Designing a nanobody against the ribonuclease P protein component

The target is the ribonuclease P protein component: MHKKLRLRNRADFNRIYRFGKSFANRQLVVYWSNKPDIERFRLGVSASKKIGNAVVRNRMRRLLKEIVRLHEAEIRDHVDLILIVRSGAVGMEYKELEKSVLHVLRKASLLRASGR

The starting nanobody, numbered sequentially along its chain, is: EVQLLESGGGLVQPGGSLRLSCAASGFSLSSYQMSWVRQAPGKGPEWVSGIIEEFGITYYADSVQGRFTISRDNSKNTLYLQMNSLRAEDTAVYYCARRQIVSEDSDEPQEGTFSRGQGTLVTVSS

Predicted starting complex, target first:
């Protein structure tokens, strides 16, 4: 993920948790908030100690970042979003996790309608 | 029936400390996004702090960061707000609040529900 597409500040995460909308499936939660003053989107990823050790958490974060990077053109503009790993995602391979990511993003209306 | 009961408010001098409690019944605190909100006299509600237990997340308004700590005791199904270094501007009625995370995995209609208690008054005055 390019640095300009990453949520980095604690204040930004707090604002999204506080004011944003959320949607969950068994593997993931997405929190998001409109951000009209950015061109595209910004992504945060979160994996708590409850889902596993540092190796597990780092793997899950890397997979989520890569999935979103490869689908970057499909994500709508002017939004901040946070993907949170739930225990149901631990141990999933890329293809299954990719399906779950696209599922939560589609249900949250965070994907462009058509055209890739 | 979902119920939230705040307690622990009172009169305290500037620089002092208080610990607020929110006893929950009818649901488990660990399954919901919980928060503290306050309302000063003549003002609108101001969000103070939140906790998302499943994900181990705690977060705070800038005005209270470093002074207030949100926590819970799951065995008592009780949410806490530890307030240190209190200031006159912290004077307010404090409410605990619950927010449900919406999920389509259960085929339920998408609706966030929001519940709060009656509040507990905190007065910070010399």
């Amino acid at each position: 993920m390019h640095k300009k597409l990453r949520l980095r500040n604690r204040a930004d995460f707090n604002r999204i948790y506080r004011f944003g909308k959320s949607f969950a499936n068994r593997q993931l939660v997405v929190y998001w908030s409109n951000k009209p003053d950015i061109e595209r989107f910004r992504l945060g990823v979160s994996a708590s100690k409850k889902i596993g050790n540092a190796v597990v958490r780092n793997r899950m974060r890397r997979l989520l970042k890569e999935i979103v990077r490869l689908h970057e053109a499909e994500i709508r503009d002017h939004v901040d979003l946070i993907l949170i790993v739930r225990s149901g995602a631990v141990g999933m391979e890329y293809k299954e996790l990719e399906k779950s990511v696209l599922h939560v993003l589609r249900k949250a209306s965070l994907l462009r309608a058509s055209g890739r | 029936e979902v119920q939230l009961l705040e307690s622990g408010g009172g009169l305290v001098q500037p620089g002092g400390s208080l610990r607020l409690s929110c006893a929950a019944s009818g649901f488990s605190l660990s399954s919901y996004q919980m928060s503290w909100v306050r309302q000063a006299p003549g003002k609108g509600p101001e969000w103070v702090s939140g906790i998302i237990e499943e994900f181990g997340i705690t977060y705070y308004a800038d005005s209270v960061q470093g002074r207030f700590t949100i926590s819970r005791d799951n065995s008592k199904n009780t949410l806490y707000l530890q307030m240190n270094s209190l200031r006159a501007e912290d004077t307010a009625v404090y409410y605990c609040a619950r927010r449900q995370i919406v999920s389509e995995d259960s085929d339920e209609p998408q609706e966030g529900t929001f519940s709060r208690g009656q509040g507990t008054l905190v007065t910070v005055s010399s």

Every structure and every effect on binding here is a computational prediction, not a measurement.

Problem: In the binder's CDR2, E54 forms a salt bridge with target R86, and Y59 rests against target N14, Y17 and R18. Would E54K+Y59S be a stronger or a weaker candidate than the starting design?

Solution: Far weaker, the prediction says, and the variant has no reliable pose. Lysine may repel R86, and serine lacks the ring that covers three target residues, but this step cannot separate the two effects. The starting design remains the running best.

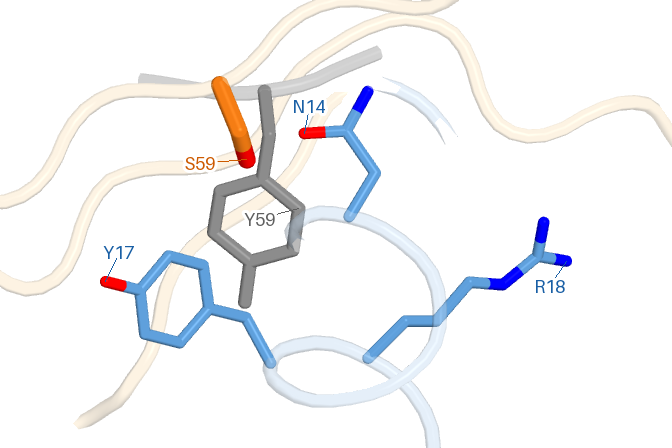
Y59S beside target N14, Y17 and R18, with the old side chain gray, the new one orange and target residues blue. These views use one predicted model apiece and draw its polar contacts as dashes; the text goes by what most predictions agree on, which may be fewer bonds.

Problem: Y59H+V102L puts histidine at the same patch and enlarges CDR3's V102, whose backbone hydrogen-bonds to that of target A24. Is this an improvement over the running best?

Solution: No, it is a large predicted setback, with no trustworthy placement, and both mutations are dropped. Leucine can in principle keep a backbone bond, so the smaller, more polar ring at 59 is a suspect, though an unproven one.

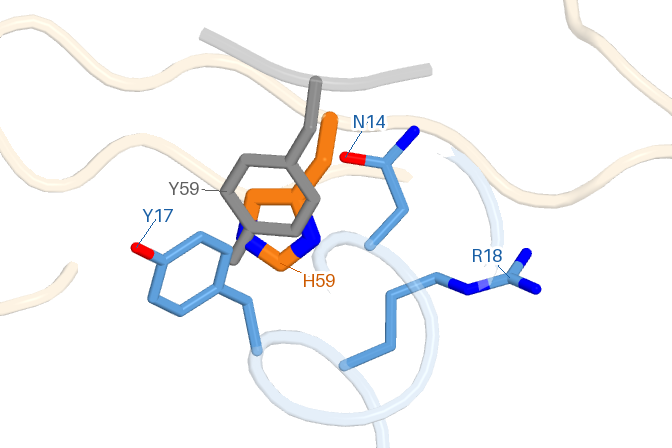
Y59H with target N14, Y17 and R18.

Problem: CDR2's I57 leans on target Y17, while CDR3's E108 has no lasting contact. How does I57V+E108W rate as a modification?

Solution: Beneficial to predicted binding, and it becomes the running best. The pose shifts, V57 touches target Y17 and I84, and W108 spreads over target G20, K21, S33 and N34. Binder W47 gains target N14, binder F55 trades target I84 for Y31, and binder R72 no longer sits near the like charge of target K50. The broad tryptophan ring plausibly adds a foothold, though valine may share the credit.

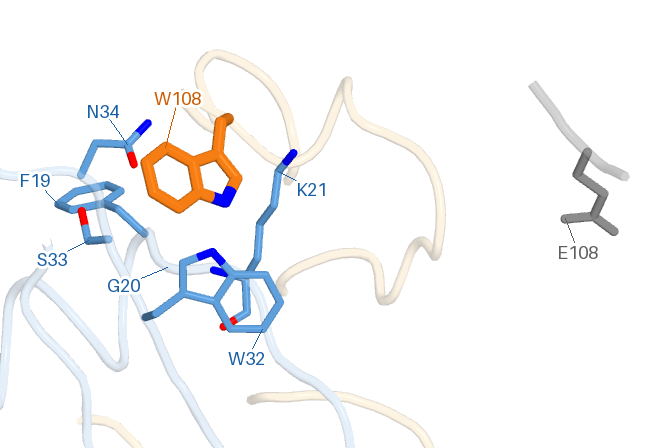
E108W with target F19, G20, K21, W32, S33 and N34, the old binder laid onto the new pose.

Problem: In CDR2, F55 now contacts target A24, V29, Y31 and R86, and V57 contacts target Y17 and I84. Would F55V+V57Y make a stronger or a weaker candidate?

Solution: Much weaker in the model, which finds no convincing pose, so neither mutation stays. The large and small side chains do not seem interchangeable: valine may leave a gap at 55, tyrosine may crowd 57, or both.

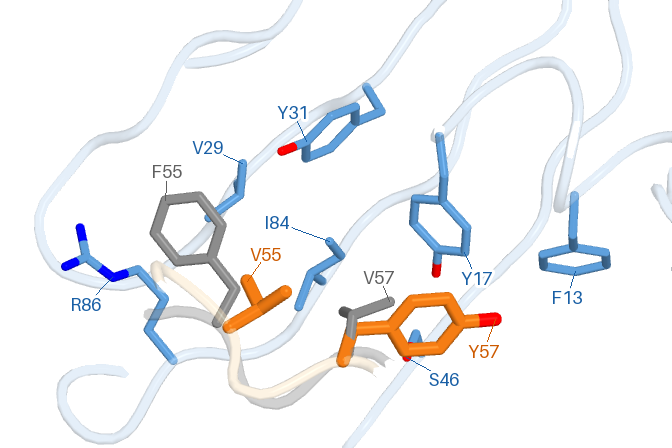
F55V+V57Y laid onto the earlier design's pose, with target F13, Y17, V29, Y31, S46, I84 and R86.

Problem: Between those two binder positions, G56 only grazes target S48 and K50. Does G56Q improve on the running best?

Solution: No, predicted binding falls sharply and the pose becomes uncertain, so glycine stays. Such faint contacts do not explain the loss. Glycine allows backbone angles that other residues resist, and the CDR2 turn may need that freedom.

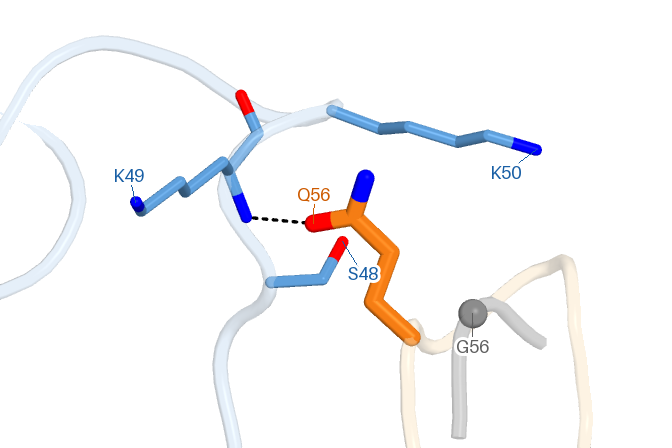
G56Q near target S48, K49 and K50.

Problem: CDR3's R99 hydrogen-bonds to the backbone of target Y17, R18 and G20 and lies against R18. How would you rate R99Y?

Solution: Very harmful, by the prediction, leaving no dependable pose, and R99 is retained. Arginine can donate hydrogen bonds to several backbone carbonyls at once, a job that tyrosine's single hydroxyl probably cannot take over.

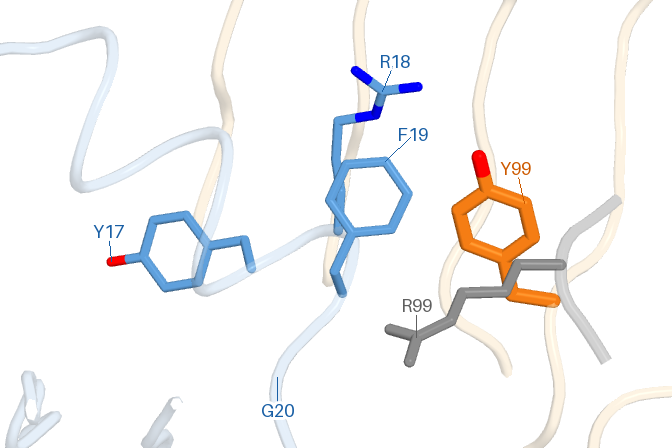
R99Y with target Y17, R18, F19 and G20.

Problem: F55Y adds a hydroxyl to the CDR2 ring that sits on target A24, V29, Y31 and R86. Is the resulting candidate stronger or weaker?

Solution: Stronger, the model suggests, and F55Y is carried forward. Y55 keeps all four contacts and adds target I84, although binder E53 loses its salt bridge to target K50. A ring with a polar tip may suit this patch, where hydrophobic side chains border an arginine.

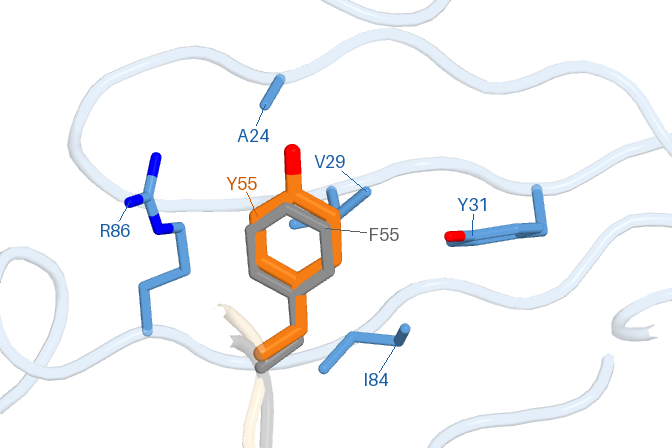
F55Y among target A24, V29, Y31, I84 and R86.

Problem: CDR2's E53 now just brushes target K50, and CDR3's E104 has no stable partner. Is E53A+E104P an improvement over the running best?

Solution: Yes, a predicted improvement, and both mutations are kept. A53 makes no steady contact here, but P104 nestles against target F23 and W32 and hydrogen-bonds through its backbone to target K21. Binder W108 also reaches target W32. Proline may offer the aromatic rings a nonpolar surface while stiffening the loop, though its effect is not isolated from that of E53A.

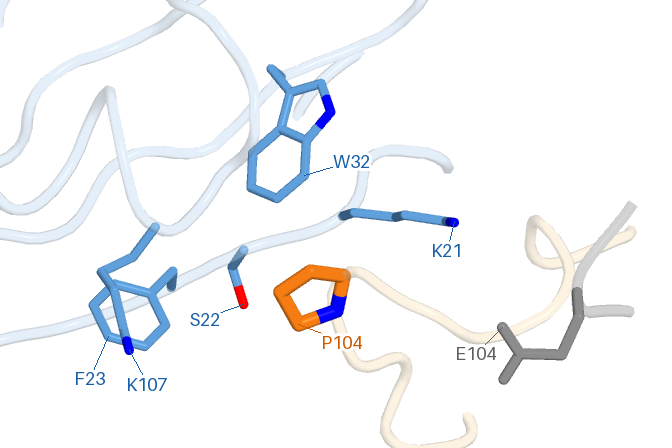
E104P with target K21, S22, F23, W32 and K107, the old binder laid onto the new pose.

Problem: Binder Y59 still covers target N14, Y17 and R18. How does Y59S rate on its own?

Solution: Severely harmful to modelled binding, with no reliable pose, so tyrosine stays. This mutation alone could therefore account for the first step's result. Together with the histidine variant, it suggests that this target helix needs a full-sized aromatic ring against it.

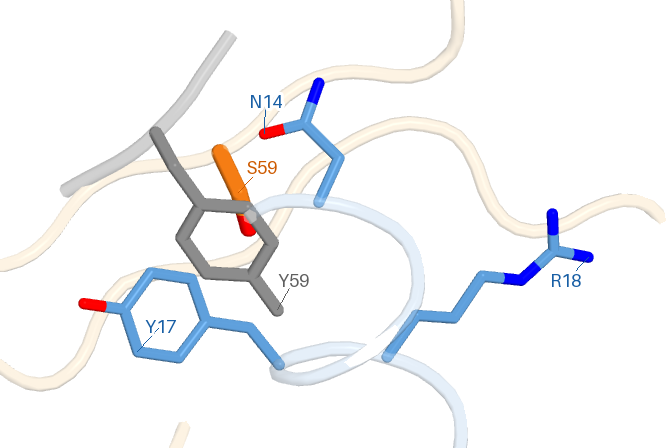
Y59S next to target N14, Y17 and R18.

Problem: CDR2's I52 presses on target Y17 and Y31, while CDR3's R99 touches target R18 and bonds to the backbone of R18 and G20. Would I52V+R99L be stronger or weaker?

Solution: Far weaker, as computed, and it cannot be placed with confidence, so the running best stands. Leucine's side chain makes no hydrogen bonds, which fits the explanation offered for R99Y. Trimming I52 may also cost some packing.

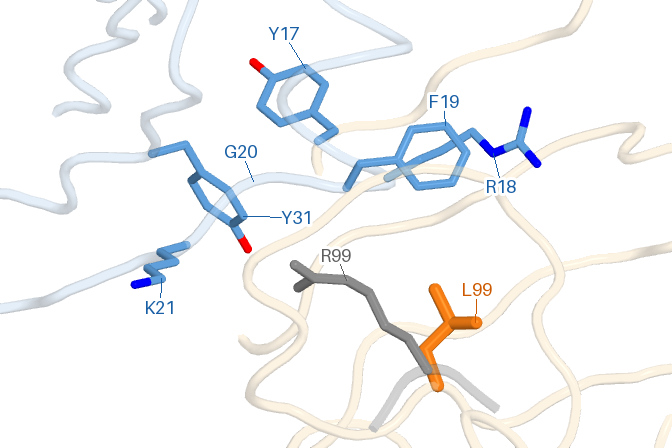
R99L with target Y17, R18, F19, G20, K21 and Y31.

Problem: Near the end of CDR3, F114 makes only glancing contact with target R18. Does F114E improve on the running best?

Solution: Yes, predicted binding improves, and the mutation is adopted. E114 has no persistent target contact, so the contacts do not explain the gain. A negative charge may be welcome at longer range near a target so rich in lysine and arginine.

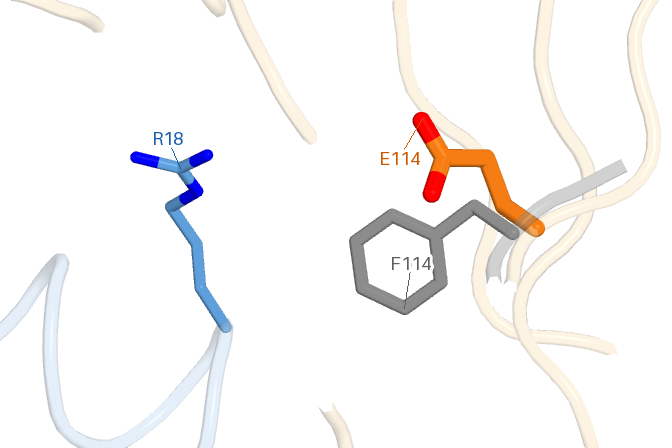
F114E with target R18.

Problem: Binder E54 has a salt bridge to target R86 and a backbone hydrogen bond to target K50. Binder W108 covers target G20, K21, W32, S33 and N34. How would you rate E54I+W108K?

Solution: Harmful, the model indicates, and neither mutation is kept. I54 retains the backbone bond but loses the salt bridge, and K108 merely skims target S22 and F23. The pose shifts, bringing binder Q100 and Q110 to target S22 and binder P104 to target R86. Meanwhile binder Y55 loses target Y31, and binder V102 and P104 lose contacts with target K21. Either the missing charge pair or the missing ring could be responsible.

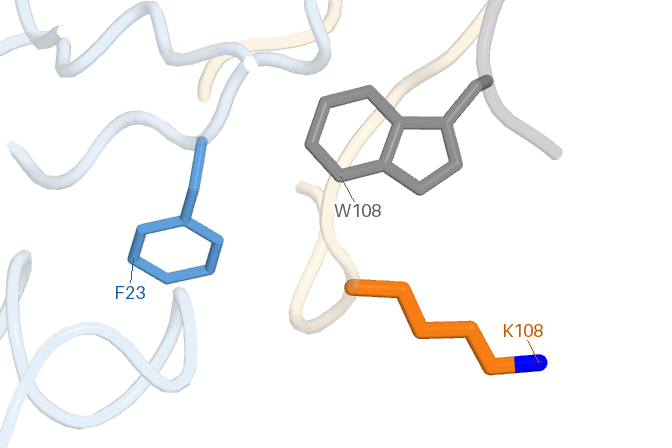
W108K with target F23, the old binder laid onto the new pose.

Problem: W108E takes that tryptophan off the same five target residues and restores the starting glutamate. Would this be a stronger or a weaker candidate?

Solution: Weaker, by prediction, so W108 stays. E108 scarcely reaches target F23, and the pose moves. Binder Q100 gains hydrogen bonds to target G20 and S22, and binder R99 packs against target R18, but the same contacts with target Y31 and K21 disappear as in the previous step. This isolates the value of tryptophan, whose flat surface probably holds CDR3 in place as neither charged side chain can.

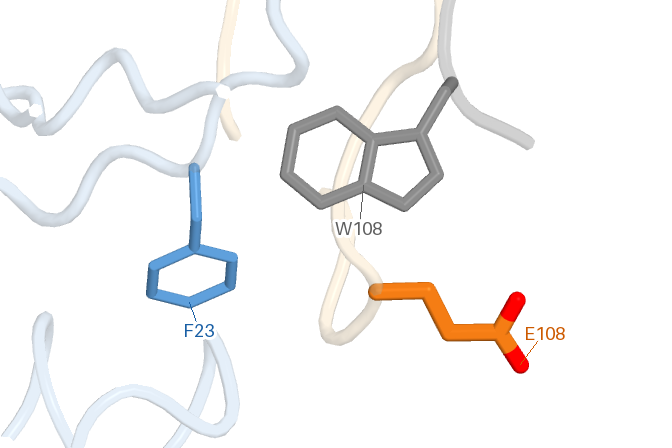
W108E with target F23, the old binder laid onto the new pose.

Problem: CDR1's Q33 hydrogen-bonds to target Y31 and the backbone of target Y17. Q33F+W108N changes it along with the tryptophan on that five-residue patch. Is this an improvement over the running best?

Solution: No, it is a long way backward in predicted binding, with no credible pose, and both mutations are discarded. Phenylalanine cannot make glutamine's hydrogen bonds, and asparagine offers little packing surface. The fall is larger than with W108E, which hints at a role for Q33 without proving one.

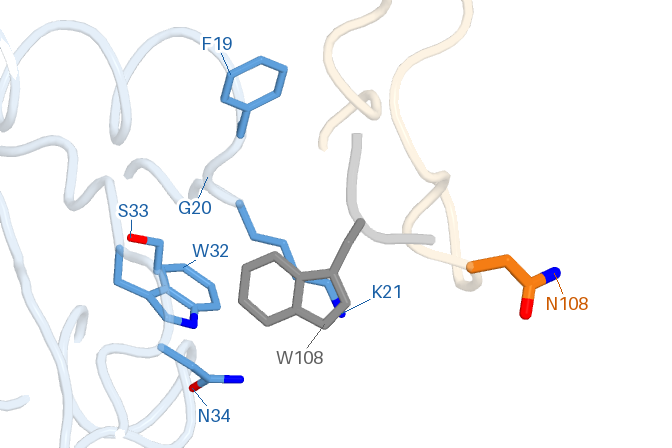
W108N with target F19, G20, K21, W32, S33 and N34, the variant laid onto the earlier design's pose.

Problem: CDR2's Y55 lies against target V29, Y31, I84 and R86. How does Y55W rate as a modification?

Solution: Very harmful to expected binding, so Y55 remains. W55 keeps only target V29 and Y31. Binder V57 loses target I84, and binder P104 and S106 lose their backbone bonds to target K21. The double ring is probably too bulky to sit as phenylalanine or tyrosine does, and the disturbance seems to spread to CDR3.

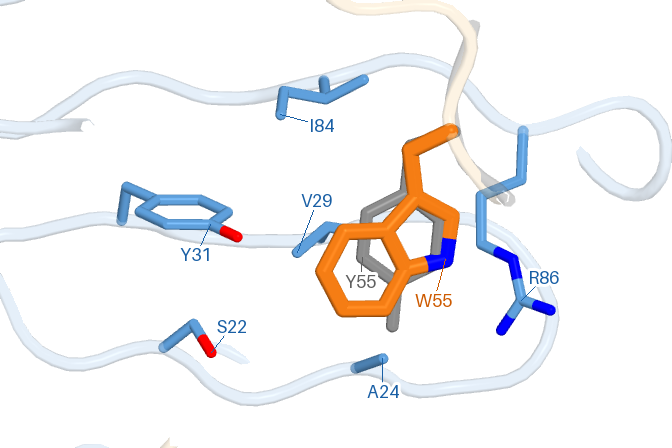
Y55W among target S22, A24, V29, Y31, I84 and R86.

The overall best design carries E53A+F55Y+I57V+E104P+E108W+F114E and is predicted to be a far better binder than the start. Its sequence is: EVQLLESGGGLVQPGGSLRLSCAASGFSLSSYQMSWVRQAPGKGPEWVSGIIAEYGVTYYADSVQGRFTISRDNSKNTLYLQMNSLRAEDTAVYYCARRQIVSPDSDWPQEGTESRGQGTLVTVSS

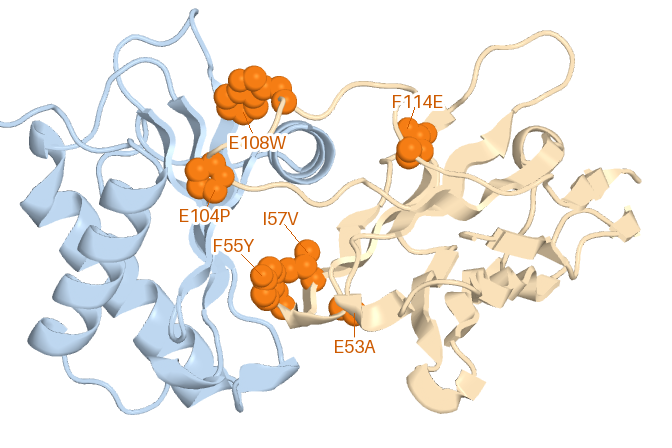
The final complex, with the target pale blue, the binder pale orange and side chains that differ from the start as orange spheres.

The predictions favor a binder with well-fitted rings at three positions: tyrosine at 59 against the target helix bearing N14, Y17 and R18; tyrosine at 55 on target V29, Y31, I84 and R86; and tryptophan at 108 across target G20, K21 and W32 through N34. In the favored design, smaller nonpolar residues fill in around them, with binder I52 and V57 on target Y17 and binder P104 on target F23 and W32.

They also favor arginine at binder position 99 to hydrogen-bond to the target backbone, glycine at 56, and glutamate over phenylalanine at 114. Binder Q33's hydrogen bonds and binder E54's salt bridge look worth keeping, although neither is tested alone. The changes to avoid are shrinking the ring at 59, enlarging 55 to tryptophan, adding bulk at 56, replacing R99 with a largely nonpolar residue, and trading W108 for a charged one.